# Designing a minibinder against a DNA repair methyltransferase

A cysteine, set in a helix between two glutamates, marks this site on the methylated-DNA--protein-cysteine methyltransferase from Chloroflexota. Neighboring strands and loops complete the surface, which faces an 89-residue helical minibinder.

Target sequence: MNEAFSFDSAIGRITLYCTEAGISQVNLGGSHTELRINNISPILLEASCQINEYLNRQRQVFDLPLDWTAIQGFQRDVLDLTRQIAFGEVLTYGEIARRLGKPAASRAVGAALGRNPMPLLIPCHRVVAANRSLTGYSAADGIKTKAWLLTLEGGKVVGQKLV

Starting binder: MSENDKKVVEMLLKEAEKIKKEALAKGDKVGISRAVFLFIQAKRILAERNNSSEEAKKDKAEYHQMVREGASYEEIIKILDKLEKKLKN

Modelled complex:
Amino acid sequence: MNEAFSFDSAIGRITLYCTEAGISQVNLGGSHTELRINNISPILLEASCQINEYLNRQRQVFDLPLDWTAIQGFQRDVLDLTRQIAFGEVLTYGEIARRLGKPAASRAVGAALGRNPMPLLIPCHRVVAANRSLTGYSAADGIKTKAWLLTLEGGKVVGQKLV
Amino acid sequence: MSENDKKVVEMLLKEAEKIKKEALAKGDKVGISRAVFLFIQAKRILAERNNSSEEAKKDKAEYHQMVREGASYEEIIKILDKLEKKLKN
């Protein structure tokens, strides 16, 4: 049974979804979501608290079960690598492609990151272009949210470029 | 207010009280901040369903300022106390 919980945060309204296997989707800045409630899942409450702690600079690493069952193939490979990028660090799309043994696949890496179902928990905001341009972000206020998250993590963003 | 909204608010308040008690016993700043977050979400739901959004906006603004400024343990405790008094009225 799928459950959902919405809460307000420093980056707008966040809606979390879970399955029996863990957190399955994070929606940043989306429309209000119907909550399925007899009881709020303990996983959703814990996840909301950890995300709030991250946004308050009180947490750098999430300790939450994630449901990967809907993430397959090349997208799974991209998101597995992206999950390992540490707080305050970045990789480029090309570096991810190279590490996957597919150095010509930078655009496909970008497409896979754009379909990330669990932003923040899988930190796609930590992936930038070769010239360190932020280029895009498919959630919330787009590049503004990406810049805010990189700044939260100790980076400096000038003109949509991580300097 | 719907029965579902009441259950959500009750669960948020129950969890916030549990976390508050544990965090106060330990002087745990992160735990107090977590309790404040949950109380704010409960107030948000109450305000949205009772058309009393101005107080919720003020509480949200204070919380945002706490986040932005890196509030001390004592400052978070003050926010927590204020939120609890408002919720008990």

Structures and outcomes here are all computed, so every statement about binding is a prediction from a modeled interface. Substitutions are always in the binder, and each variant is compared with the running best, initially the starting design.

## 1. R34D

R34, on binder helix 2, forms salt bridges with target E46 and E53 and rests against C49. Aspartate brings a large predicted loss. No reliable binding arrangement emerges, probably because a short acid cannot bridge the glutamates and repels them instead.

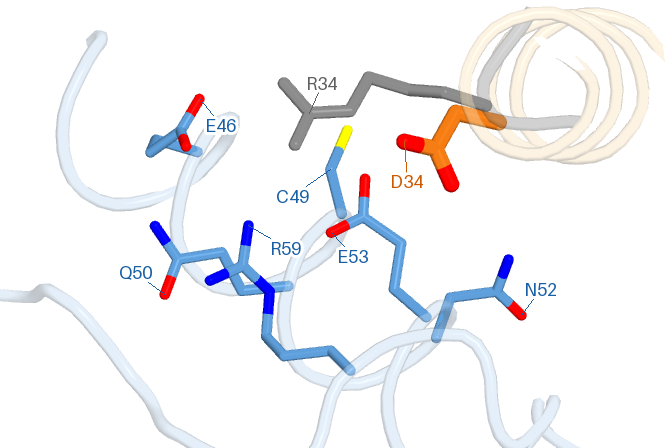
R34D, overlaid on the earlier pose near target E46, C49 and E53, with the old side chain gray, the new one orange and target residues blue. Dashes in these pictures mark polar contacts in a single prediction; some don't hold up in repeat predictions, and the text doesn't count them.

## 2. R34Y, F37N, Q41I

Besides R34, this variant replaces F37, which packs against target F7, S48, C49 and N52, and Q41, which touches F7 and hydrogen-bonds to the D8 backbone. Predicted binding is greatly reduced. The model cannot place the binder confidently; charge, aromatic packing and a hydrogen bond go together, so blame cannot be divided.

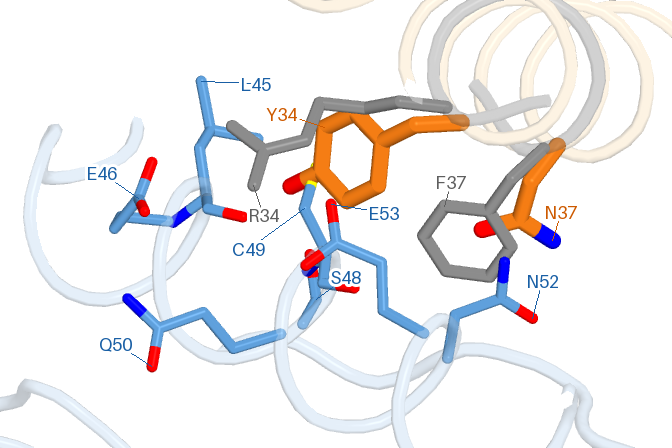
R34Y and F37N, overlaid on the earlier pose near target E46, C49, N52 and E53.

## 3. N4Q, E15K, F37L

On helix 1, N4 grazes target I37 and E15 lies against target L45; F37 changes alongside them. The variant scores far below the running best. Its placement is uncertain, though losing the well-packed ring is a plausible contributor.

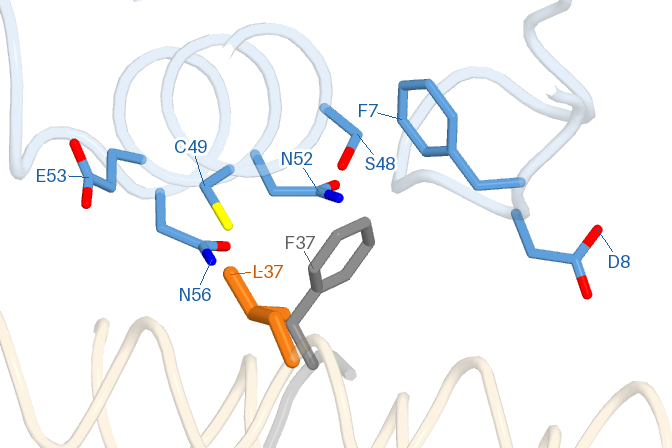
F37L near target F7, S48, C49 and N52.

## 4. F37M, R44F, E48Q

F37 changes with two charged residues: binder R44 pairs with target D8, and binder E48 with target R13. The result is a large predicted loss. No dependable pose remains, perhaps because the ring and both salt bridges are removed at once.

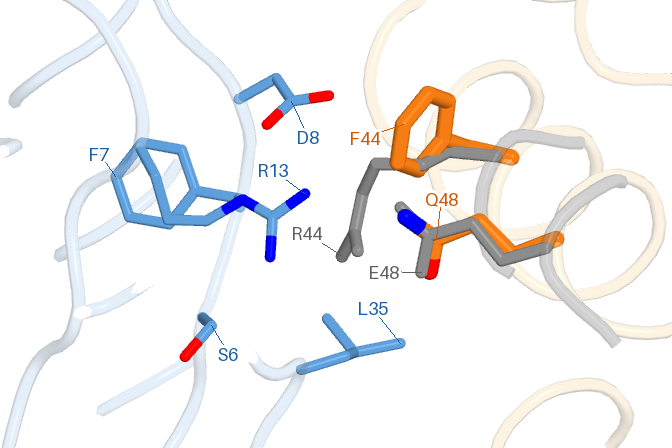
R44F and E48Q near target D8 and R13.

## 5. L46P

Binder L46, on helix 2, has no steady contact with the target. Proline gives a predicted gain and joins the running best. It makes no steady contact either, and binder L12 loses touch with target F5. Proline usually disturbs helices and might reshape this one, but the contacts do not explain the gain.

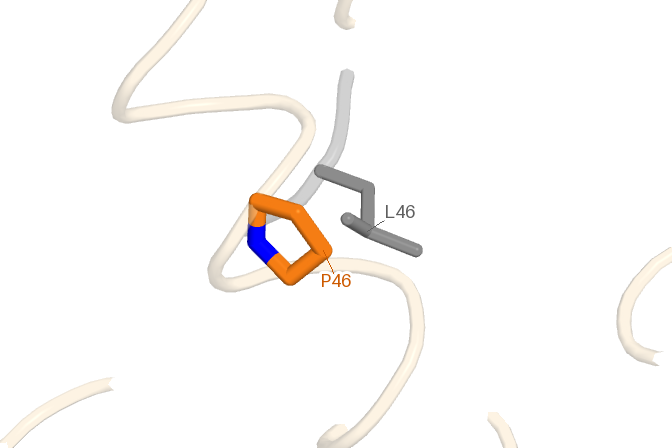
L46P, with no target residue close enough to draw.

## 6. V30I

V30, on helix 2, packs against target E53 and Q58. With isoleucine, predicted binding is essentially unchanged, and valine stays. I30 touches only Q58; elsewhere, binder L12 regains target F5 while binder L38 leaves target L45. The extra methyl group seems to add little.

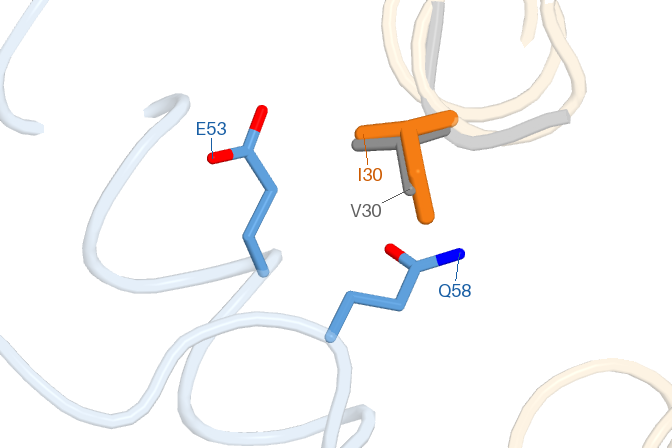
V30I beside target E53 and Q58.

## 7. R68P

R68, on helix 3, lies against target W148. Proline scores far below the running best. No confident arrangement is found. Arginine's long side chain suits a tryptophan ring, and proline may both remove that contact and distort the helix.

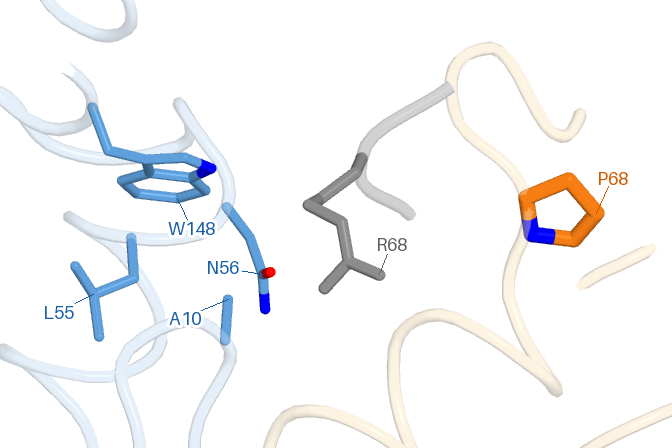
R68P, overlaid on the earlier pose near target N56 and W148.

## 8. F37L

F37, with its contacts to target F7, S48, C49 and N52, now changes alone. Predicted binding is sharply reduced. Leucine keeps only N52, and binder K60 loses its salt bridge to target D8. Hydrophobicity alone appears insufficient where a flat ring spans four residues, and this substitution could account for variant 3.

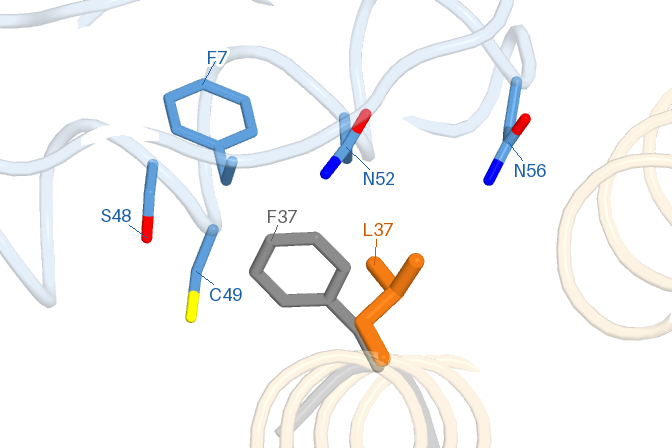
F37L among target F7, S48, C49 and N52.

## 9. E48F, Y63F, R68K

Binder E48 pairs with target R13, Y63 hydrogen-bonds to target N52 and N56, and R68 touches target W148. Together the substitutions cause a large predicted loss. The binder has no reliable placement. Losing the acid, the hydroxyl or the guanidinium group could each matter.

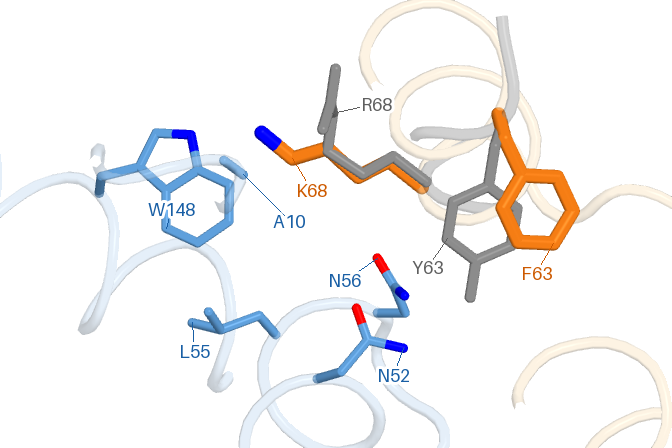
R68K and Y63F, overlaid on the earlier pose near target N52, N56 and W148.

## 10. F37H

Histidine replaces the phenyl ring that meets target F7, S48, C49 and N52. The variant scores below the running best, though by less than leucine does. H37 keeps all four contacts and adds a hydrogen bond to S48. A flat ring apparently preserves the fit, while a smaller, more polar one suits this patch less well.

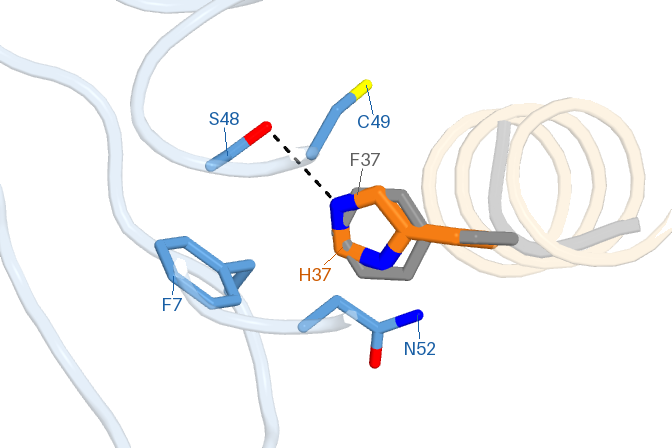
F37H among target F7, S48, C49 and N52.

## 11. V8F

V8, on helix 1, packs against target I37 and I40. Phenylalanine produces a predicted loss. It retains both contacts and also reaches target F5, so the contacts alone offer no explanation; the ring may crowd a space suited to valine.

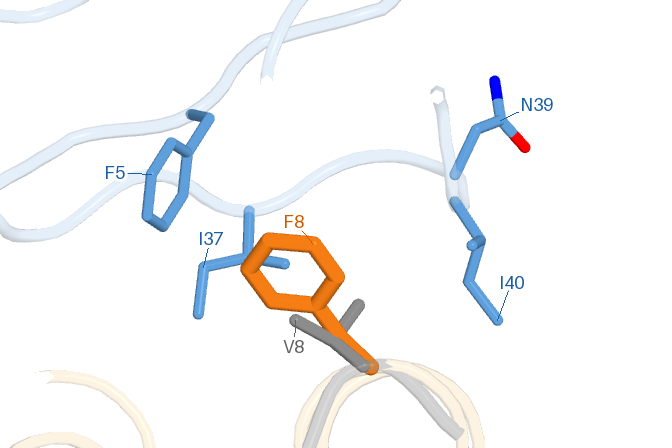
V8F beside target F5, I37 and I40.

## 12. E15W

Binder E15 rests on target L45. Tryptophan scores level with the running best and is not kept. W15 touches target P42 as well as L45, but the contact between binder L38 and target L45 disappears, as does the salt bridge from binder K60 to target D8. These changes may cancel.

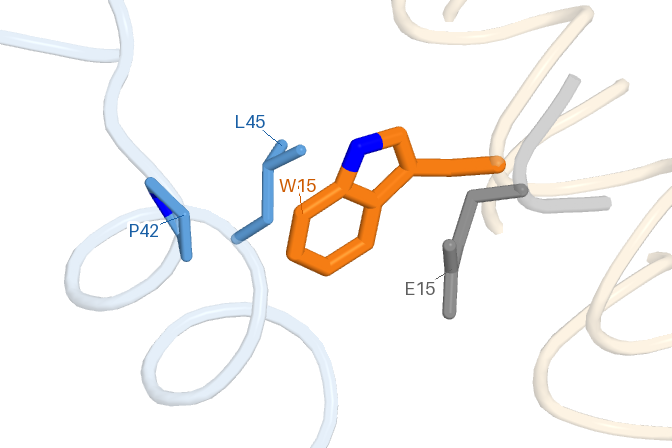
E15W beside target P42 and L45.

## 13. K60S

K60, on helix 3, packs against target D8 and forms a salt bridge with it. Predicted binding is improved with serine, which is carried forward alongside P46. S60 only brushes D8; binder L12 regains target F5, and binder L38 leaves target L45. Since binder R44 also pairs with D8, the lysine may be redundant, although that does not itself explain a gain.

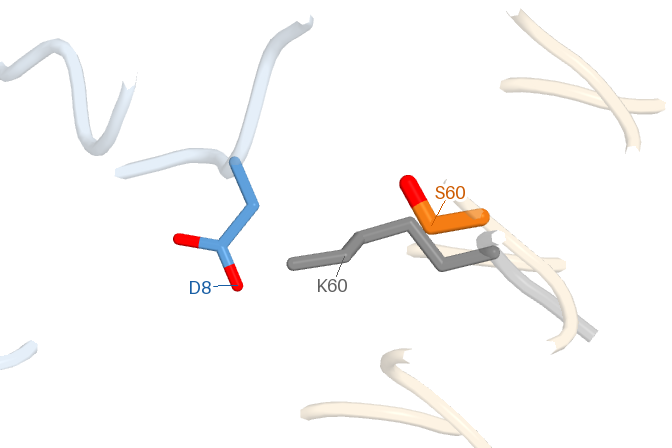
K60S near target D8.

## 14. V30I, V36T, I40L

On helix 2, V30 touches target E53 and Q58, while binder V36 and I40 make no steady target contact. The variant scores above the running best, and all three substitutions are kept. I30 touches Q58, T36 and L40 still lack steady contacts, and binder N4 now packs against target N38. V30I made no difference earlier, hinting at an indirect effect of the other two, but neither is tested alone.

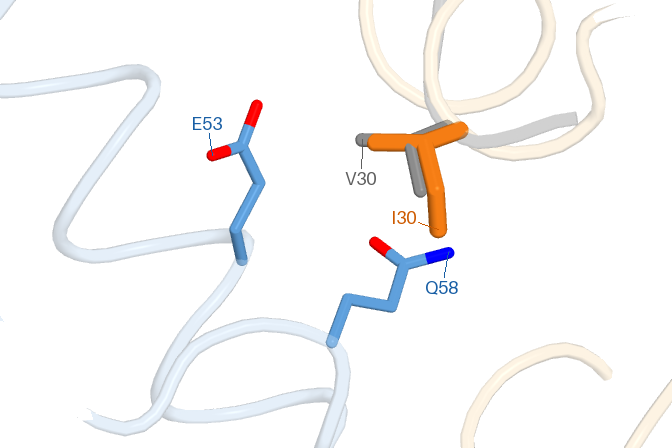
V30I beside target E53 and Q58.

## 15. K7M, S33P, R68T

Binder K7 has no steady target contact, S33 hydrogen-bonds to target Q58, and R68 packs against target N56 and W148. A large predicted loss follows. M7 remains out of steady contact, P33 touches Q58 without the hydrogen bond, and T68 merely grazes target R57. Binder Y63 also loses its bond to target N52, and binder I30 and N4 lose their packing. Either proline or threonine could be loosening the interface.

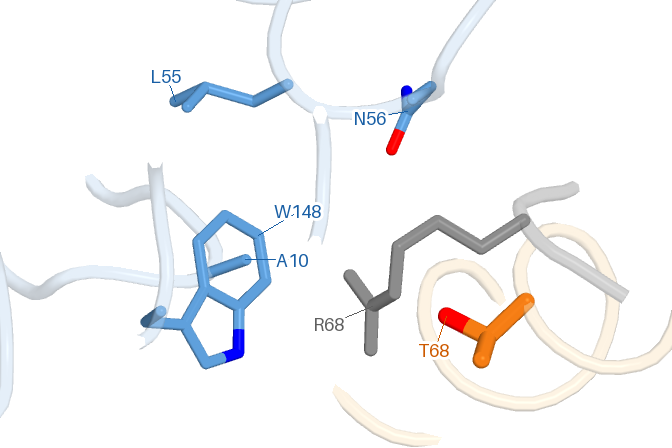
R68T near target N56 and W148.

## 16. R34H, F37W, E48Q

These substitutions replace the binder arginine bridging target E46 and E53, the ring over target C49, and the acid paired with target R13. Predicted binding is greatly reduced. No trustworthy pose results. Lost charge pairing and an oversized ring are both possible causes, so tryptophan cannot be judged separately.

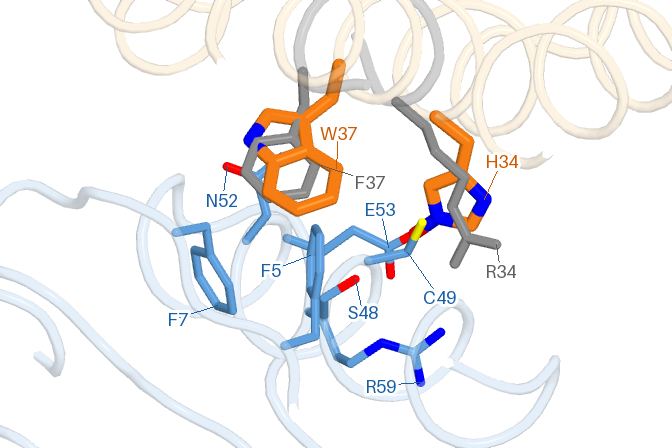
F37W and R34H near target F7, C49, N52 and E53.

## 17. P46K

Binder P46 has no steady target contact. Lysine gives a predicted loss, so proline stays. K46 also lacks steady contacts, but binder H64 loses a hydrogen bond to target N52. Proline outscores both leucine and lysine here, suggesting an effect on backbone shape.

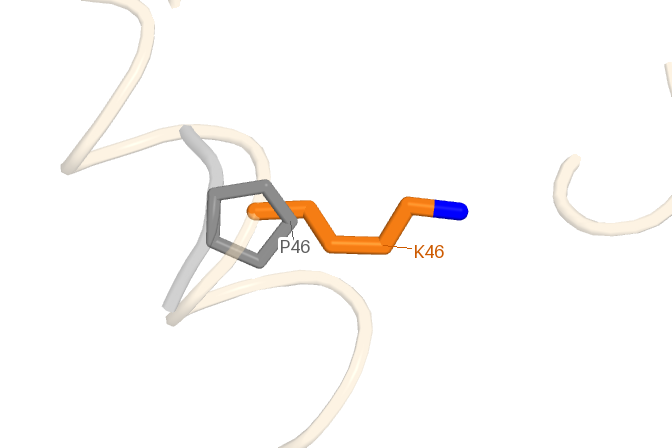
P46K, with no target residue close enough to draw.

## What this target wants from a binder

The best design overall is variant 14, carrying V30I, V36T, I40L, L46P and K60S. It scores far above the start, with a confidently predicted interface.

Final binder: MSENDKKVVEMLLKEAEKIKKEALAKGDKIGISRATFLFLQAKRIPAERNNSSEEAKKDSAEYHQMVREGASYEEIIKILDKLEKKLKN

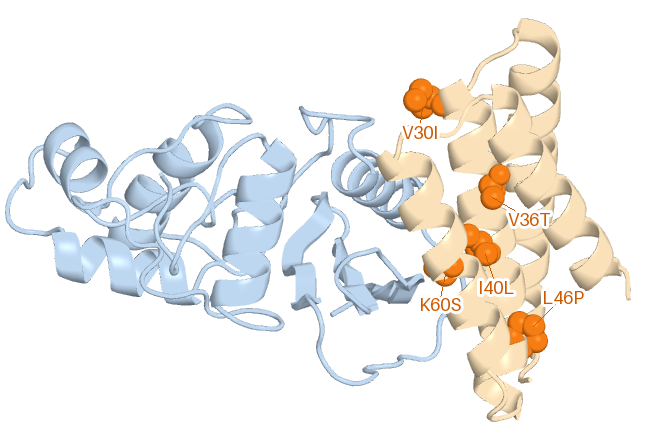
The final complex, with the target pale blue, the binder pale orange and side chains that differ from the start as orange spheres.

The predictions favor phenylalanine at binder position 37, covering target F7, S48, C49 and N52, and arginine at 34, bridging target E46 and E53. They also favor keeping R68 against target W148, although its only isolated replacement is proline. On helix 1, compact V8 is preferred to phenylalanine against target I37 and I40.

The modeled interface also uses complementary charges, binder R44 with target D8 and binder E48 with target R13. Hydrogen bonds run from binder S33 to target Q58, and from binder Y63 and H64 to target N52. None of these binder residues is tested alone. At the margins, the predictions favor serine at 60 and proline at 46, and tolerate changes at 15 and 30.

The choices to avoid, by these predictions, are an acid at 34, leucine or histidine at 37, a bulky ring at 8 and proline at 68. Extra contacts alone do not ensure a predicted gain: the gains here come from substitutions that leave the central contacts in place.